User: The target is the lasso peptide biosynthesis PqqD family chaperone from Streptomyces, and the binder is a nanobody. Residues are numbered sequentially along each chain as shown.
Target sequence: MSLVLSPGILTTGTGTDMILLDERRGRYWCLNTTATLTLRALLGGATPERAVLILIQRYPEISAQRAEHDVTALLESLCTARLVTQT
Starting binder sequence: QVQLVESGGGLVQAGGSLRLSCAASGATFSINAMTWFRQAPGKEREFVAAVLWSSGSATYLPSVKGRFTISRDNAKNTVYLQMSSLKPEDTAVYYCGGTKYGYSYLTDSPDYWGQGTQVTVSS

Structure prediction before any mutation:
Amino acid sequence: MSLVLSPGILTTGTGTDMILLDERRGRYWCLNTTATLTLRALLGGATPERAVLILIQRYPEISAQRAEHDVTALLESLCTARLVTQT
Amino acid sequence: QVQLVESGGGLVQAGGSLRLSCAASGATFSINAMTWFRQAPGKEREFVAAVLWSSGSATYLPSVKGRFTISRDNAKNTVYLQMSSLKPEDTAVYYCGGTKYGYSYLTDSPDYWGQGTQVTVSS
Repeated sequence: MSLVLSPGILTTGTGTDMILLDERRGRYWCLNTTATLTLRALLGGATPERAVLILIQRYPEISAQRAEHDVTALLESLCTARLVTQT
Repeated sequence: QVQLVESGGGLVQAGGSLRLSCAASGATFSINAMTWFRQAPGKEREFVAAVLWSSGSATYLPSVKGRFTISRDNAKNTVYLQMSSLKPEDTAVYYCGGTKYGYSYLTDSPDYWGQGTQVTVSS
């Protein structure tokens, strides 16, 4: 399963921070550092399980359970806000 | 607690320029992003621009892109909105917003708001 940005969603930021903008609604979302890393991994083709591994490798203080929760919650929020779609 | 104070609004002719300032004080280390919104009479408040505090990366409402520039001065805890090629349609109260770091992974509205500064563009 691939994850892509929904039509009309623009991004800006670095490898460690990101803003998403929905031009049609005029709404924005700021991602913190871990959310940014997670979303970039998913957009690059990583599975949610792979994104968890990337998080805990980069931030060893995060437990696997916490990282799994955070990845799942982020993906749900992105889908609910229609910021991403699965292909 | 973060307090935001806007300044720099005023009356300007179409095609003119203004620079808005938003000075932040208090627990400013908690700020993830700074934003500008605007609200014209009888309309809903709309997003104008945002800048990420740490990186300086910015995004803009399409109708202002190329005319407005958001920037920051981390030493002064201040965000600017440089507005050029102003149009009567840009007339509004401009609000500064601040979004804090925290437990949010994804946030879509400021935690802190300023009082607003009026911008009036005459034709």
Every structure and outcome here is computed, not measured; no experiment has tested any of these effects.

The first step makes two swaps in CDR3, Y105R and L106Y. Is this variant predicted to bind the target more tightly or more loosely than the starting design?

Reply: Neither; it is predicted to bind about as well, so the starting design remains the best design so far. Binder Leu106 packs on target Trp29, Leu31, Ser77, Leu78 and Leu83, while Tyr105 makes only light contacts around Asn32. In the new model Tyr106 keeps just Trp29, and Arg105 grazes Cys30. The contacts shrink, yet the ranking holds, and they don't explain why.

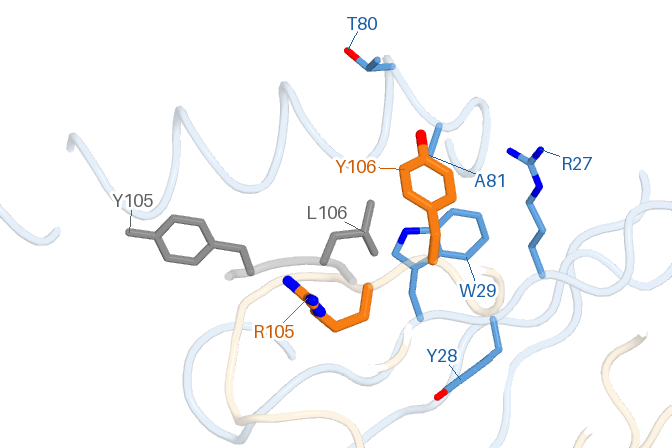
Close-up of Y105R and L106Y, with the old side chains in gray, the new ones in orange and the target's residues, including Tyr28 and Trp29, in blue. Only one of the repeated predictions is pictured each time, with dashes for its possible hydrogen bonds; the text goes by what most predictions agree on, which may be fewer bonds.

User: Take A58T in CDR2 with P110Y in CDR3. Is the pair a predicted upgrade over the best design so far?

Reply: No, it's a predicted downgrade, and neither swap is kept. Ala58 lightly touches target Thr12, and Pro110 packs on target Tyr28. With both changed, the model no longer settles on a placement it trusts, so no new contacts can be read. The bulk of Tyr110 may be hard to fit against Tyr28, but the pair doesn't show which swap is to blame.

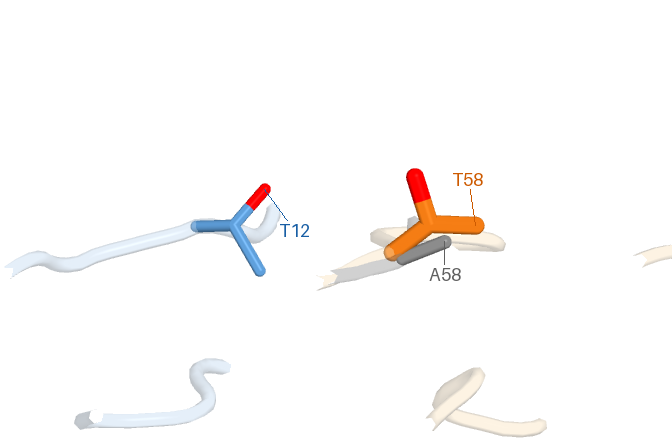
Close-up of the A58T swap beside target Thr12.

User: Does predicted binding survive L52Q in CDR2 together with T107Y in CDR3?

Reply: No, it weakens in the prediction, and the best design so far is unchanged. Leu52 packs on target Asp17, Met18 and Ile19; Thr107 packs on Cys30 and pairs with it backbone to backbone. The variant has no reliable pose to compare. A likely factor is that Gln puts a polar group where Leu offered a greasy one, though T107Y could matter as much.

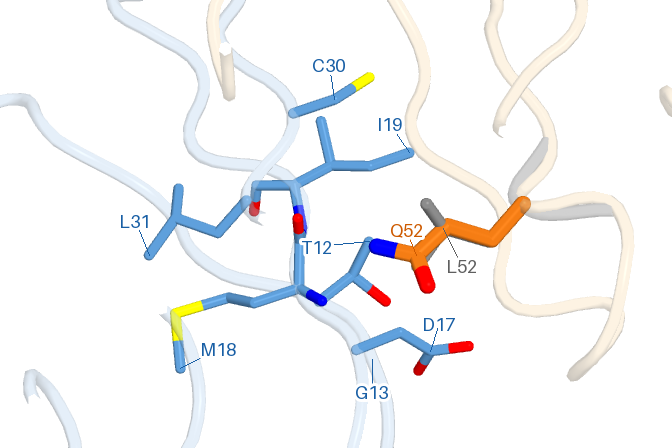
Close-up of the L52Q swap near target Asp17, Met18 and Ile19.

User: Now S104V and Y105D, neighbors in CDR3. Would this variant be expected to bind more tightly or more loosely than the best design so far?

Reply: More loosely, according to the prediction, so Ser104 and Tyr105 stay. Both make only light contacts, Ser104 with target Asn32 and Tyr105 with Cys30, Leu31, Asn32 and Ala35. The variant's pose is too uncertain to read. Asp105 brings a negative charge and loses the aromatic ring, which may hurt, but S104V can't be cleared.

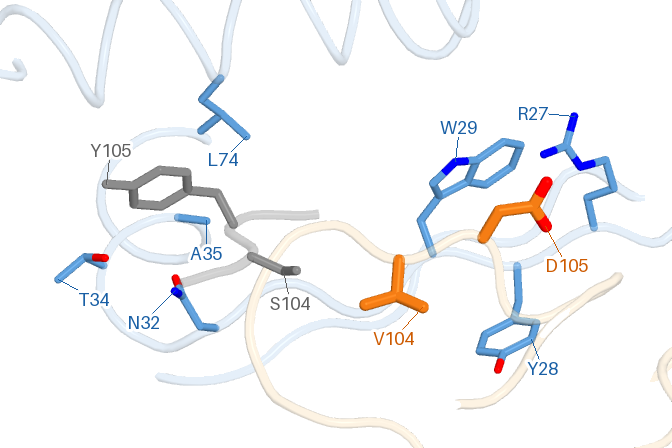
Close-up of Y105D and S104V near target Asn32, Ala35 and Leu74.

User: What about T107V with P110Y, both in CDR3? Is that an upgrade in the predictions?

Reply: No, a downgrade, and the best design so far stands. Thr107 holds target Cys30 through packing and a backbone pairing, and Pro110 packs on Tyr28. Neither contact can be confirmed in the variant, whose placement is unsure. P110Y has now appeared in two weakened pairs with different partners, which raises suspicion of it without proving anything.

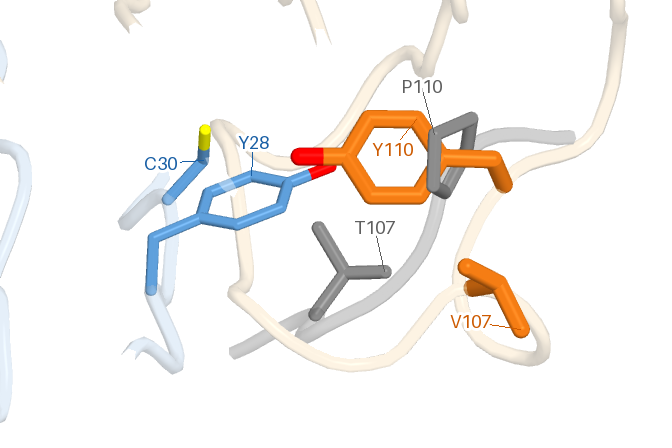
Close-up of T107V and P110Y beside target Tyr28 and Cys30.

User: Does predicted binding survive L52I in CDR2 plus Y105G in CDR3?

Reply: Yes, intact but no better, so neither swap is carried forward. Ile52 packs on the same target residues as Leu52 did: Asp17, Met18 and Ile19. Gly105 gives up Tyr105's light side-chain contacts but gains a backbone pairing with target Asn32, and binder Tyr101 now packs on Asn32 too. Ile is probably tolerated because it is about as large and as nonpolar as Leu.

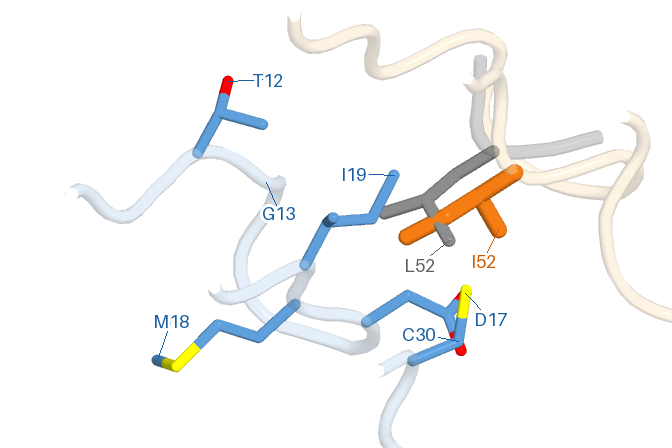
Close-up of the L52I swap with target Asp17, Met18 and Ile19.

User: Consider S57N in CDR2 and T99W at the start of CDR3. Tighter or looser than the best design so far, by prediction?

Reply: Looser, and both original residues remain. Ser57 packs on target Gly13, and Thr99 hydrogen-bonds to target Tyr28. The modelled variant has no dependable pose. Trp is far larger than Thr, so crowding near Tyr28 is a plausible cause, but S57N changed at the same time.

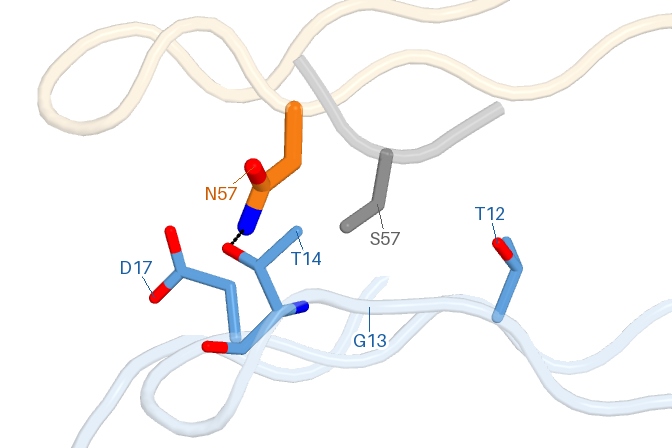
Close-up of the S57N swap near target Gly13 and Asp17.

User: And L52F with S57P, both in CDR2: a predicted upgrade?

Reply: No, a predicted downgrade; the best design so far doesn't change. Leu52's packing on Asp17, Met18 and Ile19 and Ser57's on Gly13 are both put at risk, and the model can't place the variant with confidence. Phe is still nonpolar but bulkier than Leu, so size may be the trouble at 52. S57P could equally be responsible.

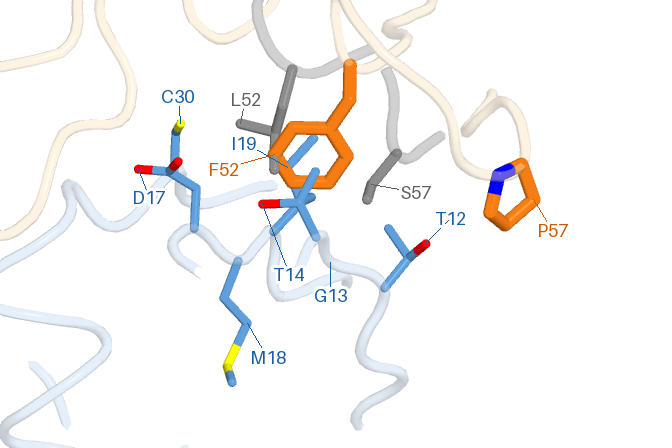
Close-up of L52F and S57P with target Gly13, Met18 and Ile19.

User: Does predicted binding survive S57H in CDR2 and L106T in CDR3?

Reply: No, it weakens, and neither swap is kept. Leu106 has the broadest packing in the loop, against target Trp29, Leu31, Ser77, Leu78 and Leu83. Thr is smaller and more polar, so it probably fills that nonpolar patch poorly. The new pose is unreliable, however, and S57H disturbs the contact with Gly13 as well.

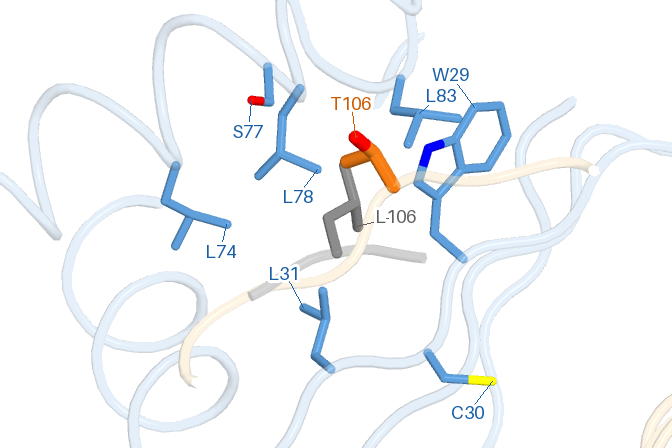
Close-up of the L106T swap among target Trp29, Leu31, Leu78 and Leu83.

User: Next, D108V and S109N in CDR3. Is the variant predicted to bind more tightly or more loosely?

Reply: More loosely, so the best design so far keeps Asp108 and Ser109. Asp108 forms a salt bridge with target Arg27 and packs on Trp29; Ser109 makes slight contact with Tyr28. Val has no charge to answer Arg27, which may contribute. Without a trusted pose, S109N's share can't be separated.

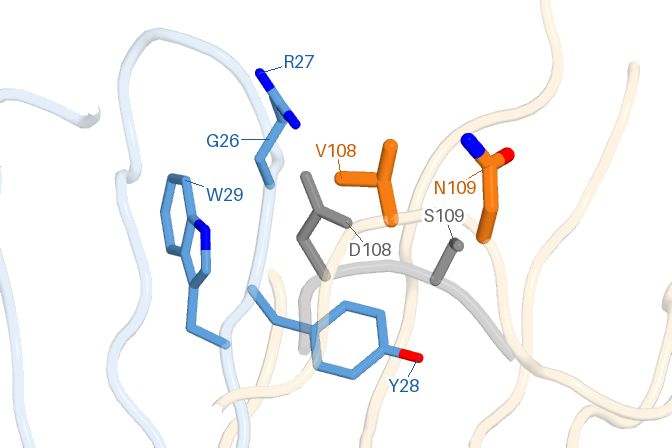
Close-up of D108V and S109N near target Arg27, Tyr28 and Trp29.

User: Is the CDR3 pair T99I and G102Q an upgrade in the predictions?

Reply: No, it's a downgrade, and both swaps are dropped. Thr99 hydrogen-bonds to target Tyr28, and Gly102 sits lightly against Asn32. Ile's side chain can't form a hydrogen bond, a reasonable suspect. Still, Gln also adds bulk where Gly had none, and the variant's placement is too doubtful to decide.

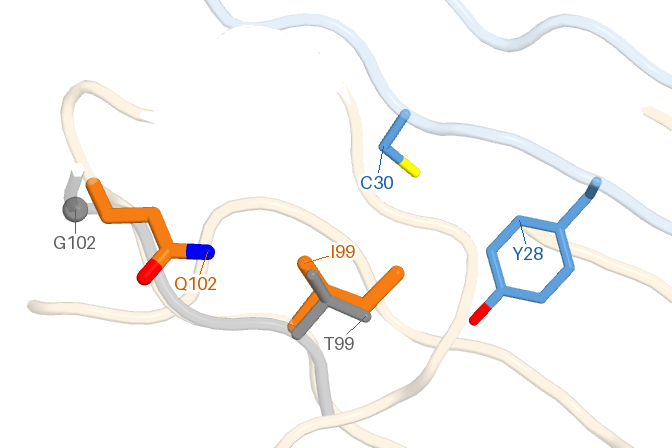
Close-up of T99I and G102Q with target Tyr28 and Cys30.

User: Does predicted binding survive S55K in CDR2 and S104A in CDR3?

Reply: No, it weakens, and the best design so far is unchanged. Ser55 hydrogen-bonds to target Asp17, while Ser104 lightly touches Asn32. Lys55 could in principle attract the acidic Asp17, so charge alone gives no reason for the loss. The uncertain pose offers none either.

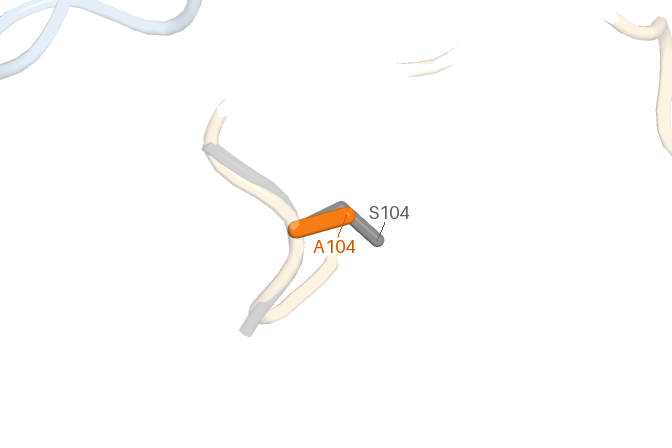
Close-up of the S104A swap, with no target residue near enough to be drawn.

User: Try A33D in CDR1 with S109P in CDR3. Tighter or looser, by prediction?

Reply: Looser, so Ala33 and Ser109 stay. Each makes only slight contact, Ala33 with target Cys30 and Ser109 with Tyr28. Asp33 would put a charge where a small nonpolar side chain sat, which may be costly, but the model finds no convincing pose and S109P is untested alone.

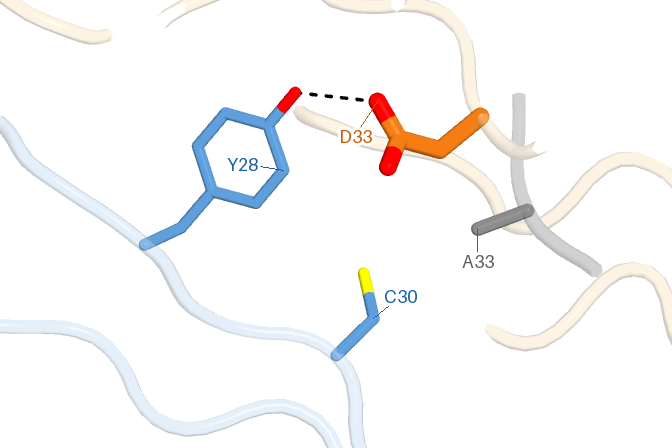
Close-up of the A33D swap near target Tyr28 and Cys30.

User: Is N32Y in CDR1, paired with S109E in CDR3, a predicted upgrade?

Reply: Yes, it's a predicted upgrade, and both swaps are carried forward in a new best design so far. Asn32 only brushes target Cys30 and Leu31. Tyr32 packs on Asp17, Cys30 and Leu31, and its side chain hydrogen-bonds to the backbone of Met18 and Leu31. Glu109 touches Tyr28 as lightly as Ser109 did. The new contacts point to Tyr32, whose larger ring and hydroxyl suit both roles, though the swaps weren't separated.

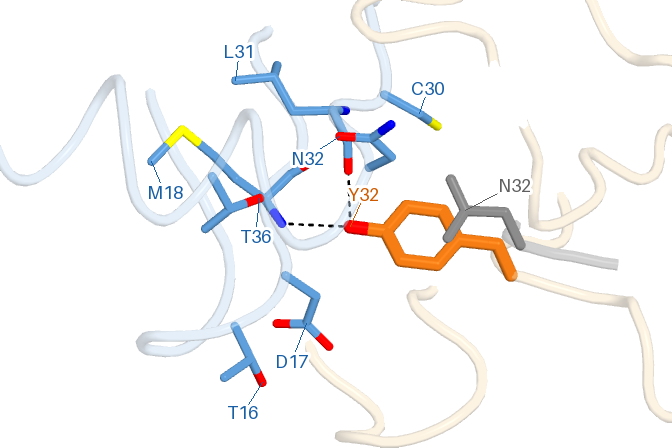
Close-up of the N32Y swap with target Asp17, Met18, Cys30 and Leu31.

User: Starting from that design, does predicted binding survive S104R and D108S in CDR3?

Reply: Yes, and it improves by a large margin; both swaps join the best design so far. Position 104 keeps its backbone hydrogen bond to target Asn32, with Arg as with Ser. Ser108 still packs on Trp29 but loses Asp108's salt bridge with Arg27. On contacts alone this looks like a loss, so they don't explain the gain, nor which swap brings it.

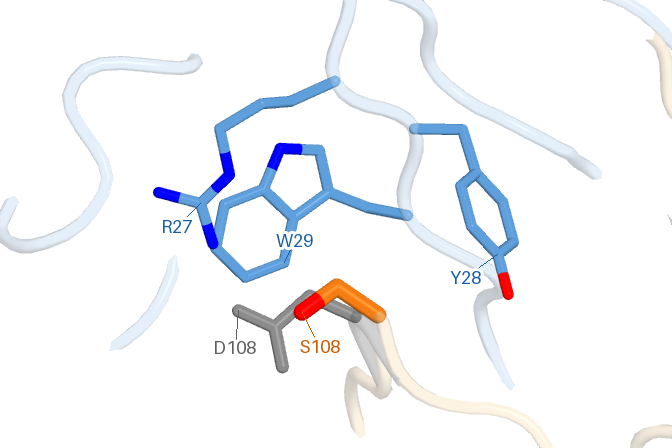
Close-up of the D108S swap beside target Arg27, Tyr28 and Trp29.

User: With those in place, R104I and P110F change CDR3 again. More tightly or more loosely, by prediction?

Reply: Much more loosely, so Arg104 and Pro110 remain. Arg104's backbone bonds to target Asn32, and Pro110 now makes only slight contact with Tyr28. The variant has no trustworthy pose. Ile104 removes a positive charge and Phe110 adds bulk; either could matter.

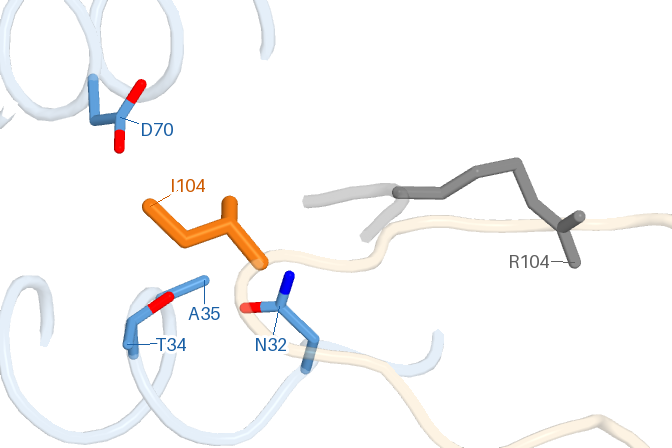
Close-up of the R104I swap near target Asn32, Ala35 and Asp70.

User: Is A58K in CDR2 with Y105F in CDR3 an upgrade over the best design so far?

Reply: No, it's a large predicted downgrade, and neither is kept. Lys58 gains a backbone hydrogen bond to target Thr12. Phe105 keeps its backbone pairing with Asn32 and its packing on Ala73, but loses Tyr105's hydrogen bond to Asp70 and packing there. Gly102 and Tyr103 also lose backbone bonds to Asn32. Phe lacks Tyr's hydroxyl, which probably accounts for the lost Asp70 bond, if not the whole drop.

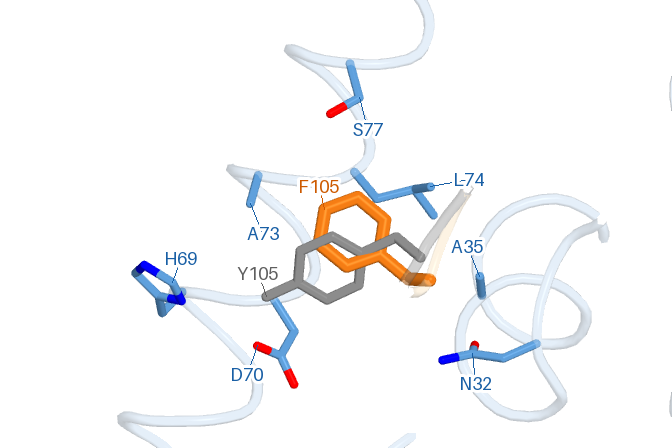
Close-up of the Y105F swap with target Asn32, Asp70 and Ala73.

User: Does predicted binding survive T35R in CDR1 and T59V in CDR2?

Reply: No, it weakens greatly, and the best design so far stays put. Thr35 packs on target Tyr28 and Thr59 on Thr12. Arg35 is much larger and charged, so it may not fit beside Tyr28, but the pose is unreliable and T59V may share the blame.

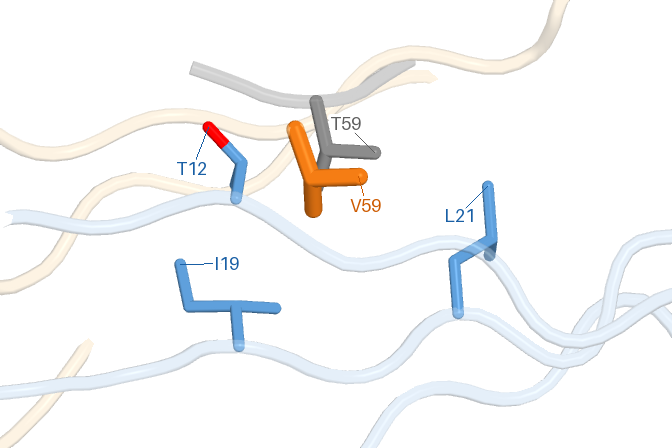
Close-up of the T59V swap near target Thr12, Ile19 and Leu21.

User: Which design is the overall best, then?

Reply: The one carrying N32Y, S104R, D108S and S109E, which is predicted to bind far better than the start, with moderate confidence in its modelled interface.
Final binder sequence: QVQLVESGGGLVQAGGSLRLSCAASGATFSIYAMTWFRQAPGKEREFVAAVLWSSGSATYLPSVKGRFTISRDNAKNTVYLQMSSLKPEDTAVYYCGGTKYGYRYLTSEPDYWGQGTQVTVSS

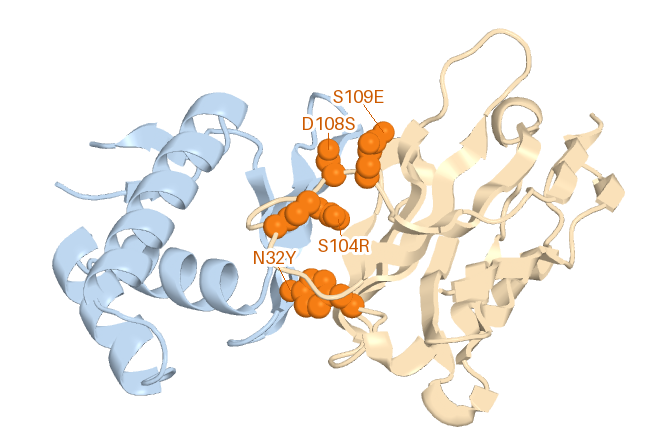
The whole final complex, with the target in pale blue, the binder in pale orange and the side chains that differ from the start as orange spheres.

User: What does this target want from a binder?

Reply: The predictions favor a nonpolar, medium-sized side chain at 52, facing target Met18 and Ile19: Ile holds level with Leu, while the pairs with Gln or Phe weaken. Leu106 covers the patch around Trp29, Leu31 and Leu78; Tyr is tolerated there, but the pair with Thr isn't. Tyr32 looks valuable for joining packing with hydrogen bonds.

Along CDR3, residues 102 to 105 and 107 meet Asn32 and Cys30 largely through backbone bonds, so swaps there may matter by upsetting the loop. Tyr105 adds a bond to Asp70 in the final design, although Arg and Gly were tolerated earlier. Arg104 belongs to the most improved pair; the pairs with Val, Ala or Ile at 104 all fare worse.

Small residues seem best kept at 35, 57, 58 and 99, along with Ser55 beside Asp17 and Pro110 near Tyr28, where every aromatic replacement sits in a weakened pair. The salt bridge from Asp108 to Arg27 appears dispensable, since Ser108 came with a large gain. Most swaps were tested in pairs, so these are leanings, not rules.